# Side-chain edits in a minibinder for ArsR

The starting design was a helical minibinder of 73 residues with no reliably predicted position on its target, the regulatory protein ArsR from Bacillota.

Target sequence: MRGDIYDRRARIAKALAHPLRLKIIDQLASDRERCVCELVEAIGCDQPVISKHLAVLRNAGVVAFRQEGTSVYYRLRTPCIKNFLECIDRVIKEDLQEIKKEMDGVFSCIDLG

Starting design: GPSEEFRRAASRGMDAARETIARRMREGVDLDDIFEEAADAFAEIAGPAMKSSDEAPEFIRLEDEIAALVFNQ

Predicted complex (target, then binder):
């Protein structure tokens, strides 16, 4: 095995740290299987770009594929990966709530009209 | 099977990937970043030669070969 548990965790985290890869994960959520052409259509990037990001996710063990004839279909290898996105969304929500609270405070102190 | 056009482009793409790996390893770059850069170099050359999904299995196999070159799998 390559490295300790923290090295393995970091490799997965690095694979997730890209907007297009997060979009791919969303497209594969809820046990969906998608071919590369469907991902291209849904995300709006060229096929070689999507294929490269799938390779990064595949190498990290986040996605798997199956071949059916000449078509290749991808799926999340561990569907629970969407729970990670949910945690990120909670961080984003907390940040937005703090911004709103700061904006309300500014209006209360400066612009009460 | 893959077309002759794709096979030639894929061969050139693998050469570019190997060059990227060798150069970036000398520079001490993180292996995950090297893999992504090498996969990009391959895809830039081989990607335009893909006429349909018929070449997808071979494209995937070559990407896995790049991973093996980087990570010694």
């Amino acid at each position: 095995m390559r490295g300790d548990i923290y090295d393995r965790r970091a490799r997965i985290a690095k694979a997730l740290a890209h907007p297009l890869r997060l979009k791919i994960i969303d497209q594969l959520a809820s046990d969906r299987e998608r071919c590369v052409c469907e991902l291209v259509e849904a995300i709006g990037c060229d096929q070689p770009v999507i294929s490269k990001h799938l390779a990064v996710l595949r190498n990290a063990g986040v996605v798997a594929f199956r071949q059916e004839g000449t078509s290749v279909y991808y799926r999340l290898r561990t569907p629970c990966i969407k729970n990670f996105l949910e945690c990120i969304d909670r961080v984003i929500k907390e940040d937005l709530q703090e911004i709103k609270k700061e904006m309300d405070g500014v209006f209360s102190c400066i612009d009460l009209g | 099977g893959p077309s002759e056009e794709f096979r030639r482009a894929a061969s050139r793409g693998m050469d570019a990937a190997r060059e990227t790996i060798a150069r970036r390893m000398r520079e001490g770059v993180d292996l995950d970043d090297i893999f992504e850069e090498a996969a990009d170099a391959f895809a830039e050359i081989a990607g335009p030669a893909m006429k349909s999904s018929d070449e997808a299995p071979e494209f995937i196999r070559l990407e896995d070969e790049i991973a093996a070159l980087v990570f010694n799998q």

All structures and changes in binding described here were computed, and none was measured. Each step edited the best design so far, called the parent.

## Step 1: p.Phe71His

Binder Phe71, in helix 3, became histidine; the parent's uncertain placement left its original contacts unknown. Predicted affinity was essentially unchanged, and the parent stayed. The variant also lacked a defined position, so contacts offered no explanation.

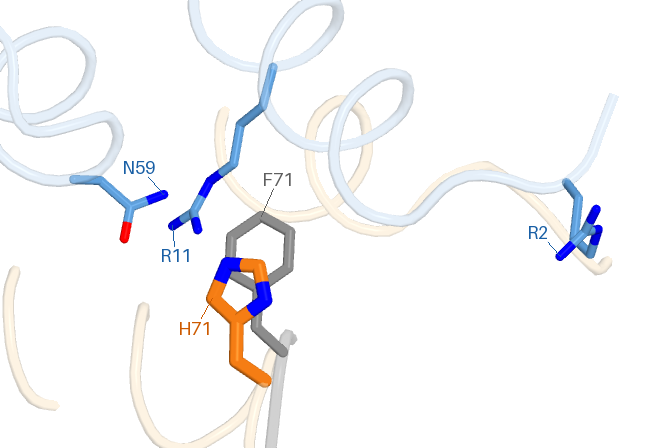
The p.Phe71His edit, with the old side chain in gray, the new one in orange, and target Arg2, Arg11 and Asn59 in blue. Here and below, any dashes link polar atoms that lie close in one sampled model; some don't hold up in repeat predictions, and the text doesn't count them.

## Step 2: p.Phe35Trp

Binder Phe35, in helix 2 and likewise without assignable partners, became tryptophan. The variant scored below the parent and was dropped. The larger ring may have fitted poorly, but neither design was placed reliably enough to tell.

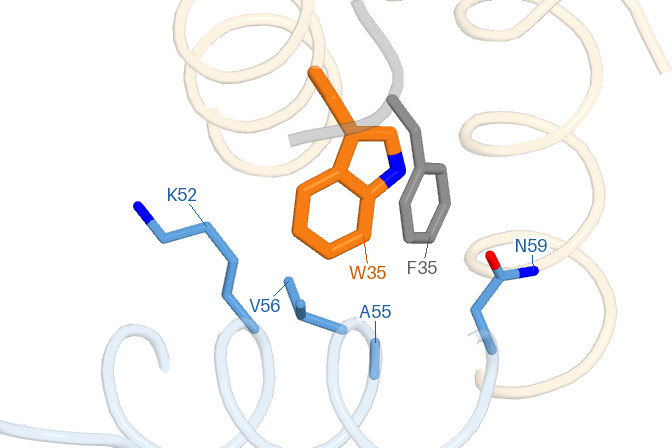
The p.Phe35Trp edit with target Lys52, Ala55, Val56 and Asn59.

## Step 3: p.Pro57Ile

Isoleucine replaced binder Pro57, a helix 3 residue whose contacts were also unknown. Predicted affinity rose, and the edit was kept. The binder now had a defined position, with Ile57 against target Phe65, Gln67 and Val72, all in strands. Isoleucine probably offered them a useful nonpolar surface, and its backbone NH, which proline lacks, may have steadied the helix.

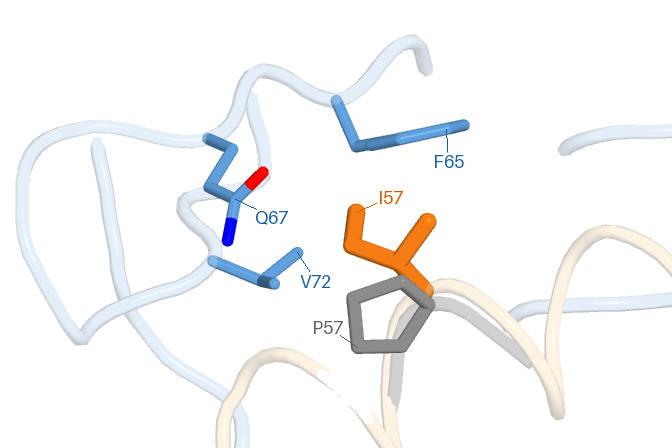
The p.Pro57Ile edit with target Phe65, Gln67 and Val72.

## Step 4: p.Ser53Gln

Glutamine replaced binder Ser53 in helix 3. The serine had hydrogen-bonded to target Gln67 and the Thr70 backbone, and rested against Thr70 and Ser71. This variant scored above the parent and succeeded it.

Gln53 touched and hydrogen-bonded to Thr70 alone. Elsewhere, binder Met50 and Phe59 met target Pro48 as Ala43 left it, binder Asp32 moved its packing from target Lys14 to Arg11, and Ile57 left target Val72. The benefit may therefore have come from a broader adjustment of the fit.

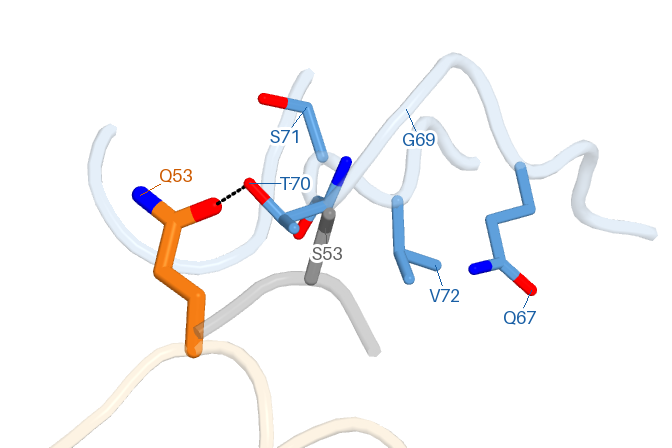
The p.Ser53Gln edit with target Gln67, Thr70 and Ser71.

## Step 5: p.Glu63Thr/p.Phe71Asp

In binder helix 3, Glu63 became threonine and Phe71 became aspartate. Glu63 had lain against target Ser51 and Ala55, hydrogen-bonded to Ser51 and the Lys52 backbone, and formed a salt bridge with Arg58. Phe71 had only grazed target Arg2. The pair scored about level with the parent and was not kept.

Thr63 touched Ala55 and hydrogen-bonded to Arg58, while Asp71 remained peripheral. This suggested that the glutamate's polar contacts brought little net benefit.

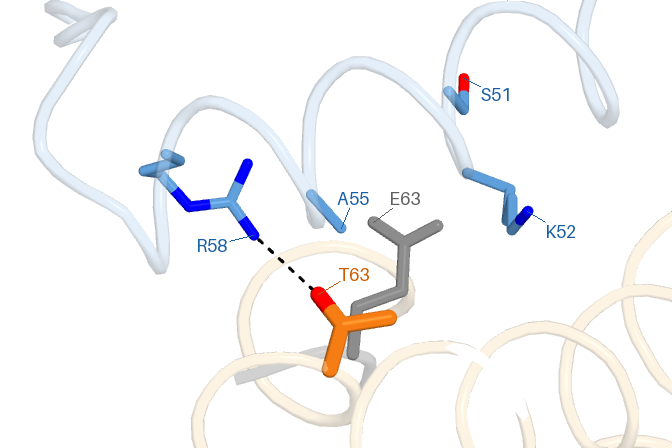
The p.Glu63Thr edit with target Ser51, Lys52, Ala55 and Arg58.

## Step 6: p.Asp32His/p.Asp33Gly

Binder Asp32 and Asp33, in helix 2, became histidine and glycine. They had formed salt bridges with target Arg11 and Lys14, respectively. Predicted affinity fell sharply, and the parent stayed.

The variant could no longer be placed with confidence. Lost charge pairing was a likely cause, although glycine may also have loosened the helix. The two edits' effects could not be separated.

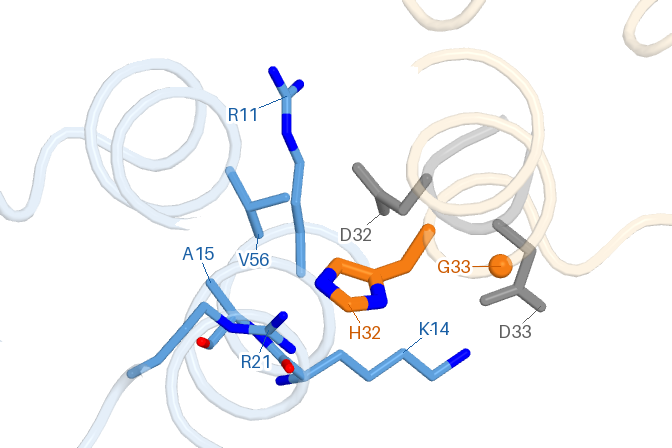
The p.Asp32His/p.Asp33Gly edits with target Arg11, Lys14 and Arg21.

## Step 7: p.Glu63Phe

Phenylalanine replaced binder Glu63, the partner of target Ser51, Lys52, Ala55 and Arg58. Predicted affinity rose, making this the new parent.

The ring lay against Ser51, Lys52 and Ala55, and binder Ala39 took over from Glu36 in packing against Lys52. Alanine's methyl group and lysine's hydrocarbon stem probably suited a nonpolar neighbor, which also avoided the cost of stripping water from a carboxylate.

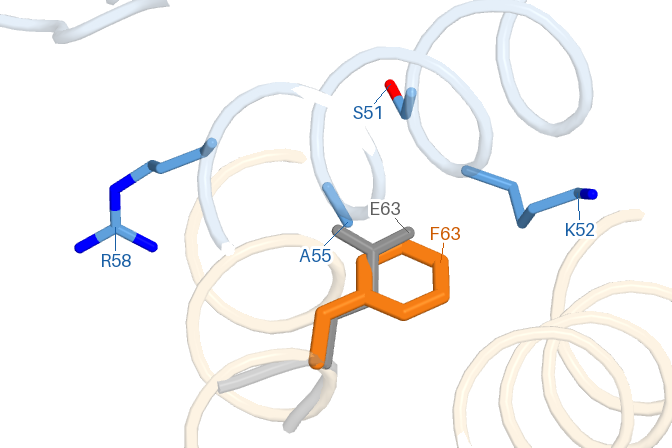
The p.Glu63Phe edit with target Ser51, Lys52, Ala55 and Arg58.

## Step 8: p.Ala56Gln

Binder Ala56, in helix 3 and scarcely reaching target Gln47, became glutamine. Predicted affinity held steady, and the edit was left behind. Gln56 hydrogen-bonded to Gln47, and binder Gln53 regained a hydrogen bond to target Thr70. Such bonds may merely have replaced equally good ones to water.

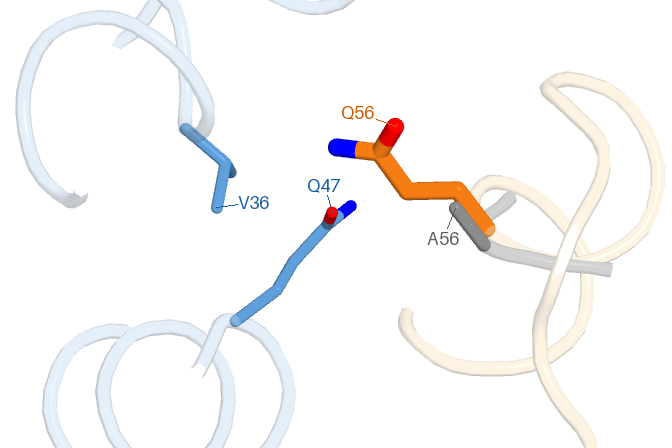
The p.Ala56Gln edit with target Val36 and Gln47.

## Step 9: p.Ala43Met/p.Phe59Tyr

Binder Ala43, in helix 2 beside target Lys52, became methionine. Binder Phe59, in helix 3 against target Pro48 and Ser51, became tyrosine. The variant scored above the parent, and both edits were carried forward.

Met43 reached Pro48 and Val49 as well as Lys52. Tyr59 kept the ring's contacts and added a hydrogen bond to the Pro48 backbone. Wider nonpolar coverage, the new bond or both could have helped, since neither edit was tried alone.

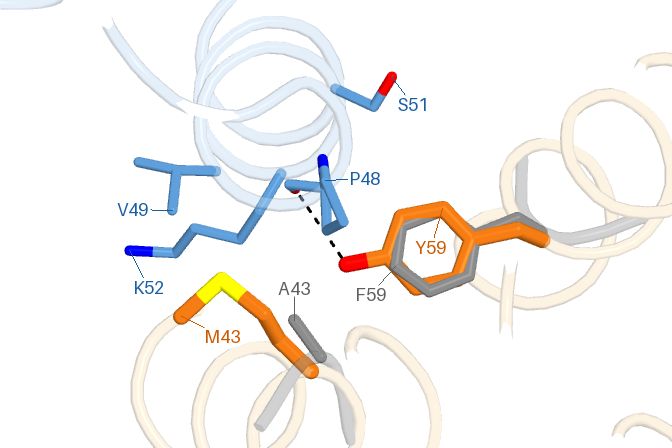
The p.Ala43Met/p.Phe59Tyr edits with target Pro48, Val49, Ser51 and Lys52.

## Step 10: p.Ala39Leu/p.Phe63Leu

Leucine replaced both binder Ala39, in helix 2 against target Lys52, and binder Phe63, against Lys52 and Ala55. There was no appreciable change in predicted affinity, so the parent remained.

Leu39 still touched Lys52, and Leu63 met target Ser51 and Ala55. Position 63 apparently did not require an aromatic ring, although one edit might have compensated for the other.

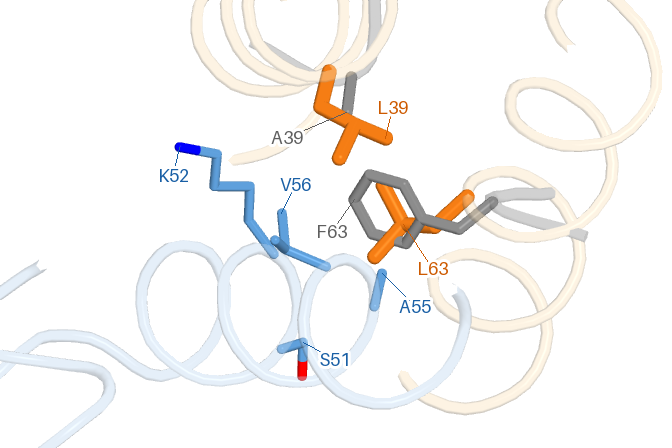
The p.Ala39Leu/p.Phe63Leu edits with target Ser51, Lys52, Ala55 and Val56.

## Step 11: p.Phe35Val/p.Ile60Leu

Binder Phe35, which covered target Ala55, Val56 and Asn59, became valine. Binder Ile60, in helix 3 against target Phe65 and Val72, became leucine. The pair scored far below the parent and was discarded.

Val35 made no lasting contact, while Leu60 met target Ala55, Arg58, Phe65 and Tyr74. The bridge from binder Asp33 to target Lys14 also disappeared. Valine was probably too short to replace the ring, but the altered shape at position 60 could have contributed.

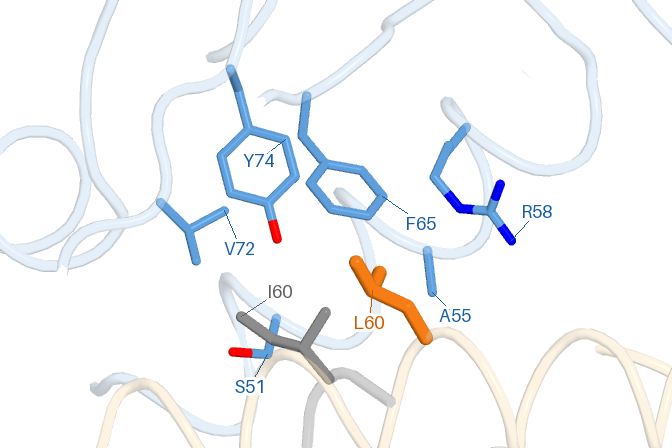
The p.Ile60Leu edit with target Ala55, Arg58, Phe65, Val72 and Tyr74.

## Step 12: p.Ile57Ser

Binder Ile57, by now resting on target Gln67 and Thr70, became serine. Predicted affinity fell steeply, and isoleucine stayed.

Ser57 only skimmed Gln67, Thr70 and Val72. Binder Met43 also lost target Val49, and binder Tyr59 lost its hydrogen bond. Since serine has a backbone NH too, isoleucine's advantage here probably lay in its nonpolar bulk.

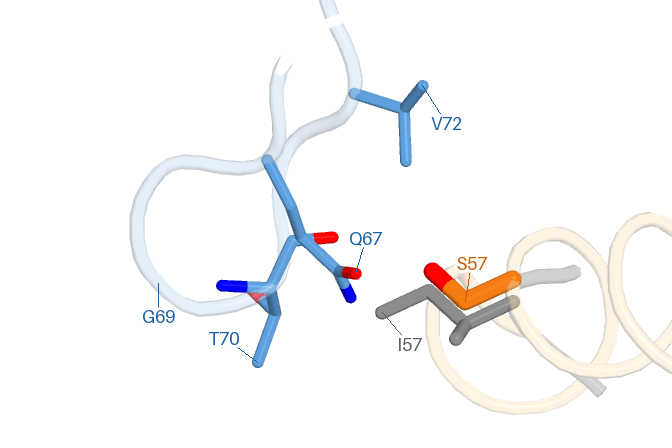
The p.Ile57Ser edit with target Gln67, Gly69, Thr70 and Val72.

## Step 13: p.Asp30Ala/p.Phe35Tyr

Binder Asp30, a loop residue salt-bridged to target Lys14, became alanine. Binder Phe35, over target Ala55, Val56 and Asn59, became tyrosine. The result scored about the same as the parent, which was retained.

Ala30 hardly reached Lys14, while Tyr35 still covered Val56 and Asn59. A similar ring seemed acceptable, and the loop's charge dispensable, perhaps because binder Asp33 could also pair with Lys14.

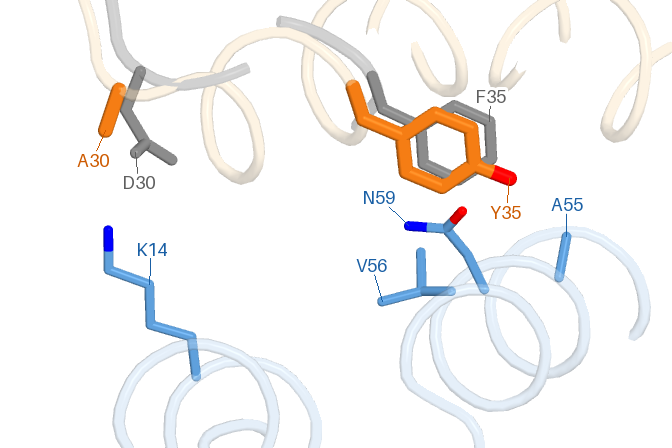
The p.Asp30Ala/p.Phe35Tyr edits with target Lys14, Ala55, Val56 and Asn59.

## Step 14: p.Phe63Glu

Binder Phe63, lying on target Lys52 and Ala55, was returned to glutamate. A large fall in predicted affinity followed, and the edit was rejected.

Glu63 touched Ala55 and bridged to target Arg58, but binder Ala39, Met43 and Met50 lost contact with target Lys52, Val49 and Gln47, respectively. The salt bridge apparently could not repay the lost packing.

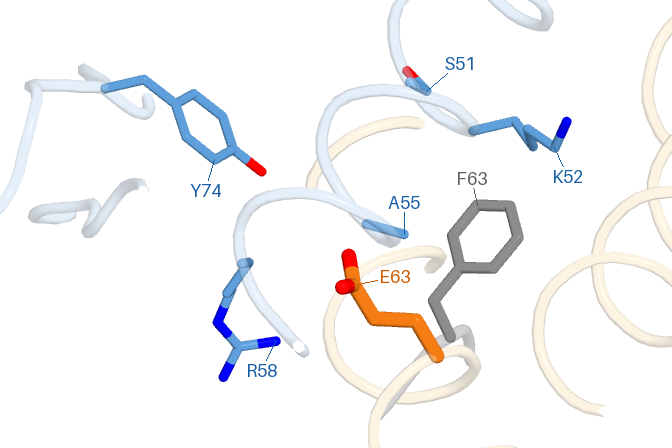
The p.Phe63Glu edit with target Lys52, Ala55 and Arg58.

## Step 15: p.Phe63Trp

Tryptophan next replaced binder Phe63 over target Lys52 and Ala55. It scored below the parent, so phenylalanine stayed.

Trp63 kept both contacts and also touched and hydrogen-bonded to target Ser51. However, binder Tyr59 lost its hydrogen bond to target Pro48, and other contacts rearranged. The larger ring probably disturbed the surrounding fit.

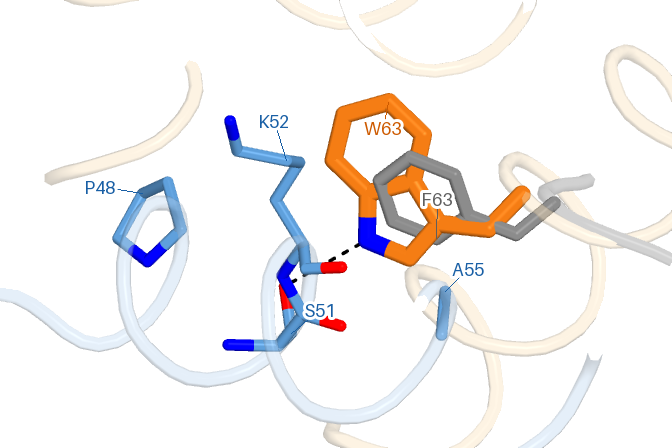
The p.Phe63Trp edit with target Pro48, Ser51, Lys52 and Ala55.

## Step 16: p.Ala39Asp

Binder Ala39, against target Lys52, became aspartate. The variant scored far below the parent and was set aside.

Asp39 formed a salt bridge with Lys52, but the binder shifted, and its Asp30 and Asp32 lost their bridges to target Lys14 and Arg11. Binder Glu36 and Asp40 already paired with Lys52 in the parent, so another acid may have crowded like charges at a site suited to nonpolar packing.

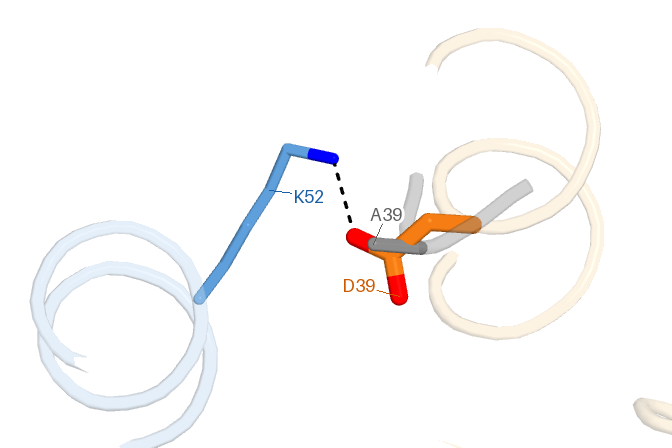
The p.Ala39Asp edit with target Lys52.

## The resulting design and the target's preferences

The best design came from step 9 and carried p.Ala43Met/p.Ser53Gln/p.Pro57Ile/p.Phe59Tyr/p.Glu63Phe. It scored far above the start and had a confidently predicted interface.

Final sequence: GPSEEFRRAASRGMDAARETIARRMREGVDLDDIFEEAADAFMEIAGPAMKSQDEAIEYIRLFDEIAALVFNQ

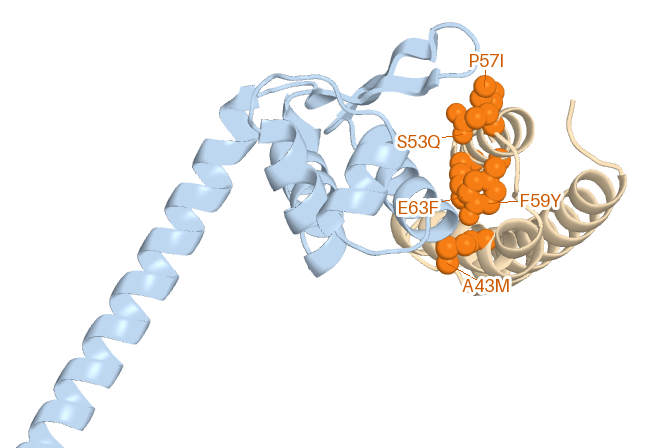
The whole final complex, with the target in pale blue, the binder in pale orange and side chains that differ from the start as orange spheres.

The predictions favored nonpolar coverage of the target helix spanning Gln47 to Asn59. On the binder, this meant phenylalanine or perhaps tyrosine at 35, alanine or perhaps leucine at 39, Met43 together with Tyr59, and phenylalanine or perhaps leucine at 63. Binder Ile57 and Ile60 covered the neighboring strands and loop. Gln53 was also favored, although its own contact did not persist.

Around this core, the favored design matched binder acids to target bases: Asp32 to Arg11, Asp33 to Lys14, Glu36 to Arg21 and Lys52, Asp40 to Lys52, and Asp64 to Arg58. Binder Asp30 appeared optional, while Glu36, Asp40 and Asp64 were never varied.

The predictions argued against replacing Asp32 and Asp33 together, against acids at 39 or 63, tryptophan at 35 or 63, proline or serine at 57, and Val35 combined with Leu60. An added hydrogen bond or salt bridge did not raise predicted affinity when it came at the expense of the surrounding fit.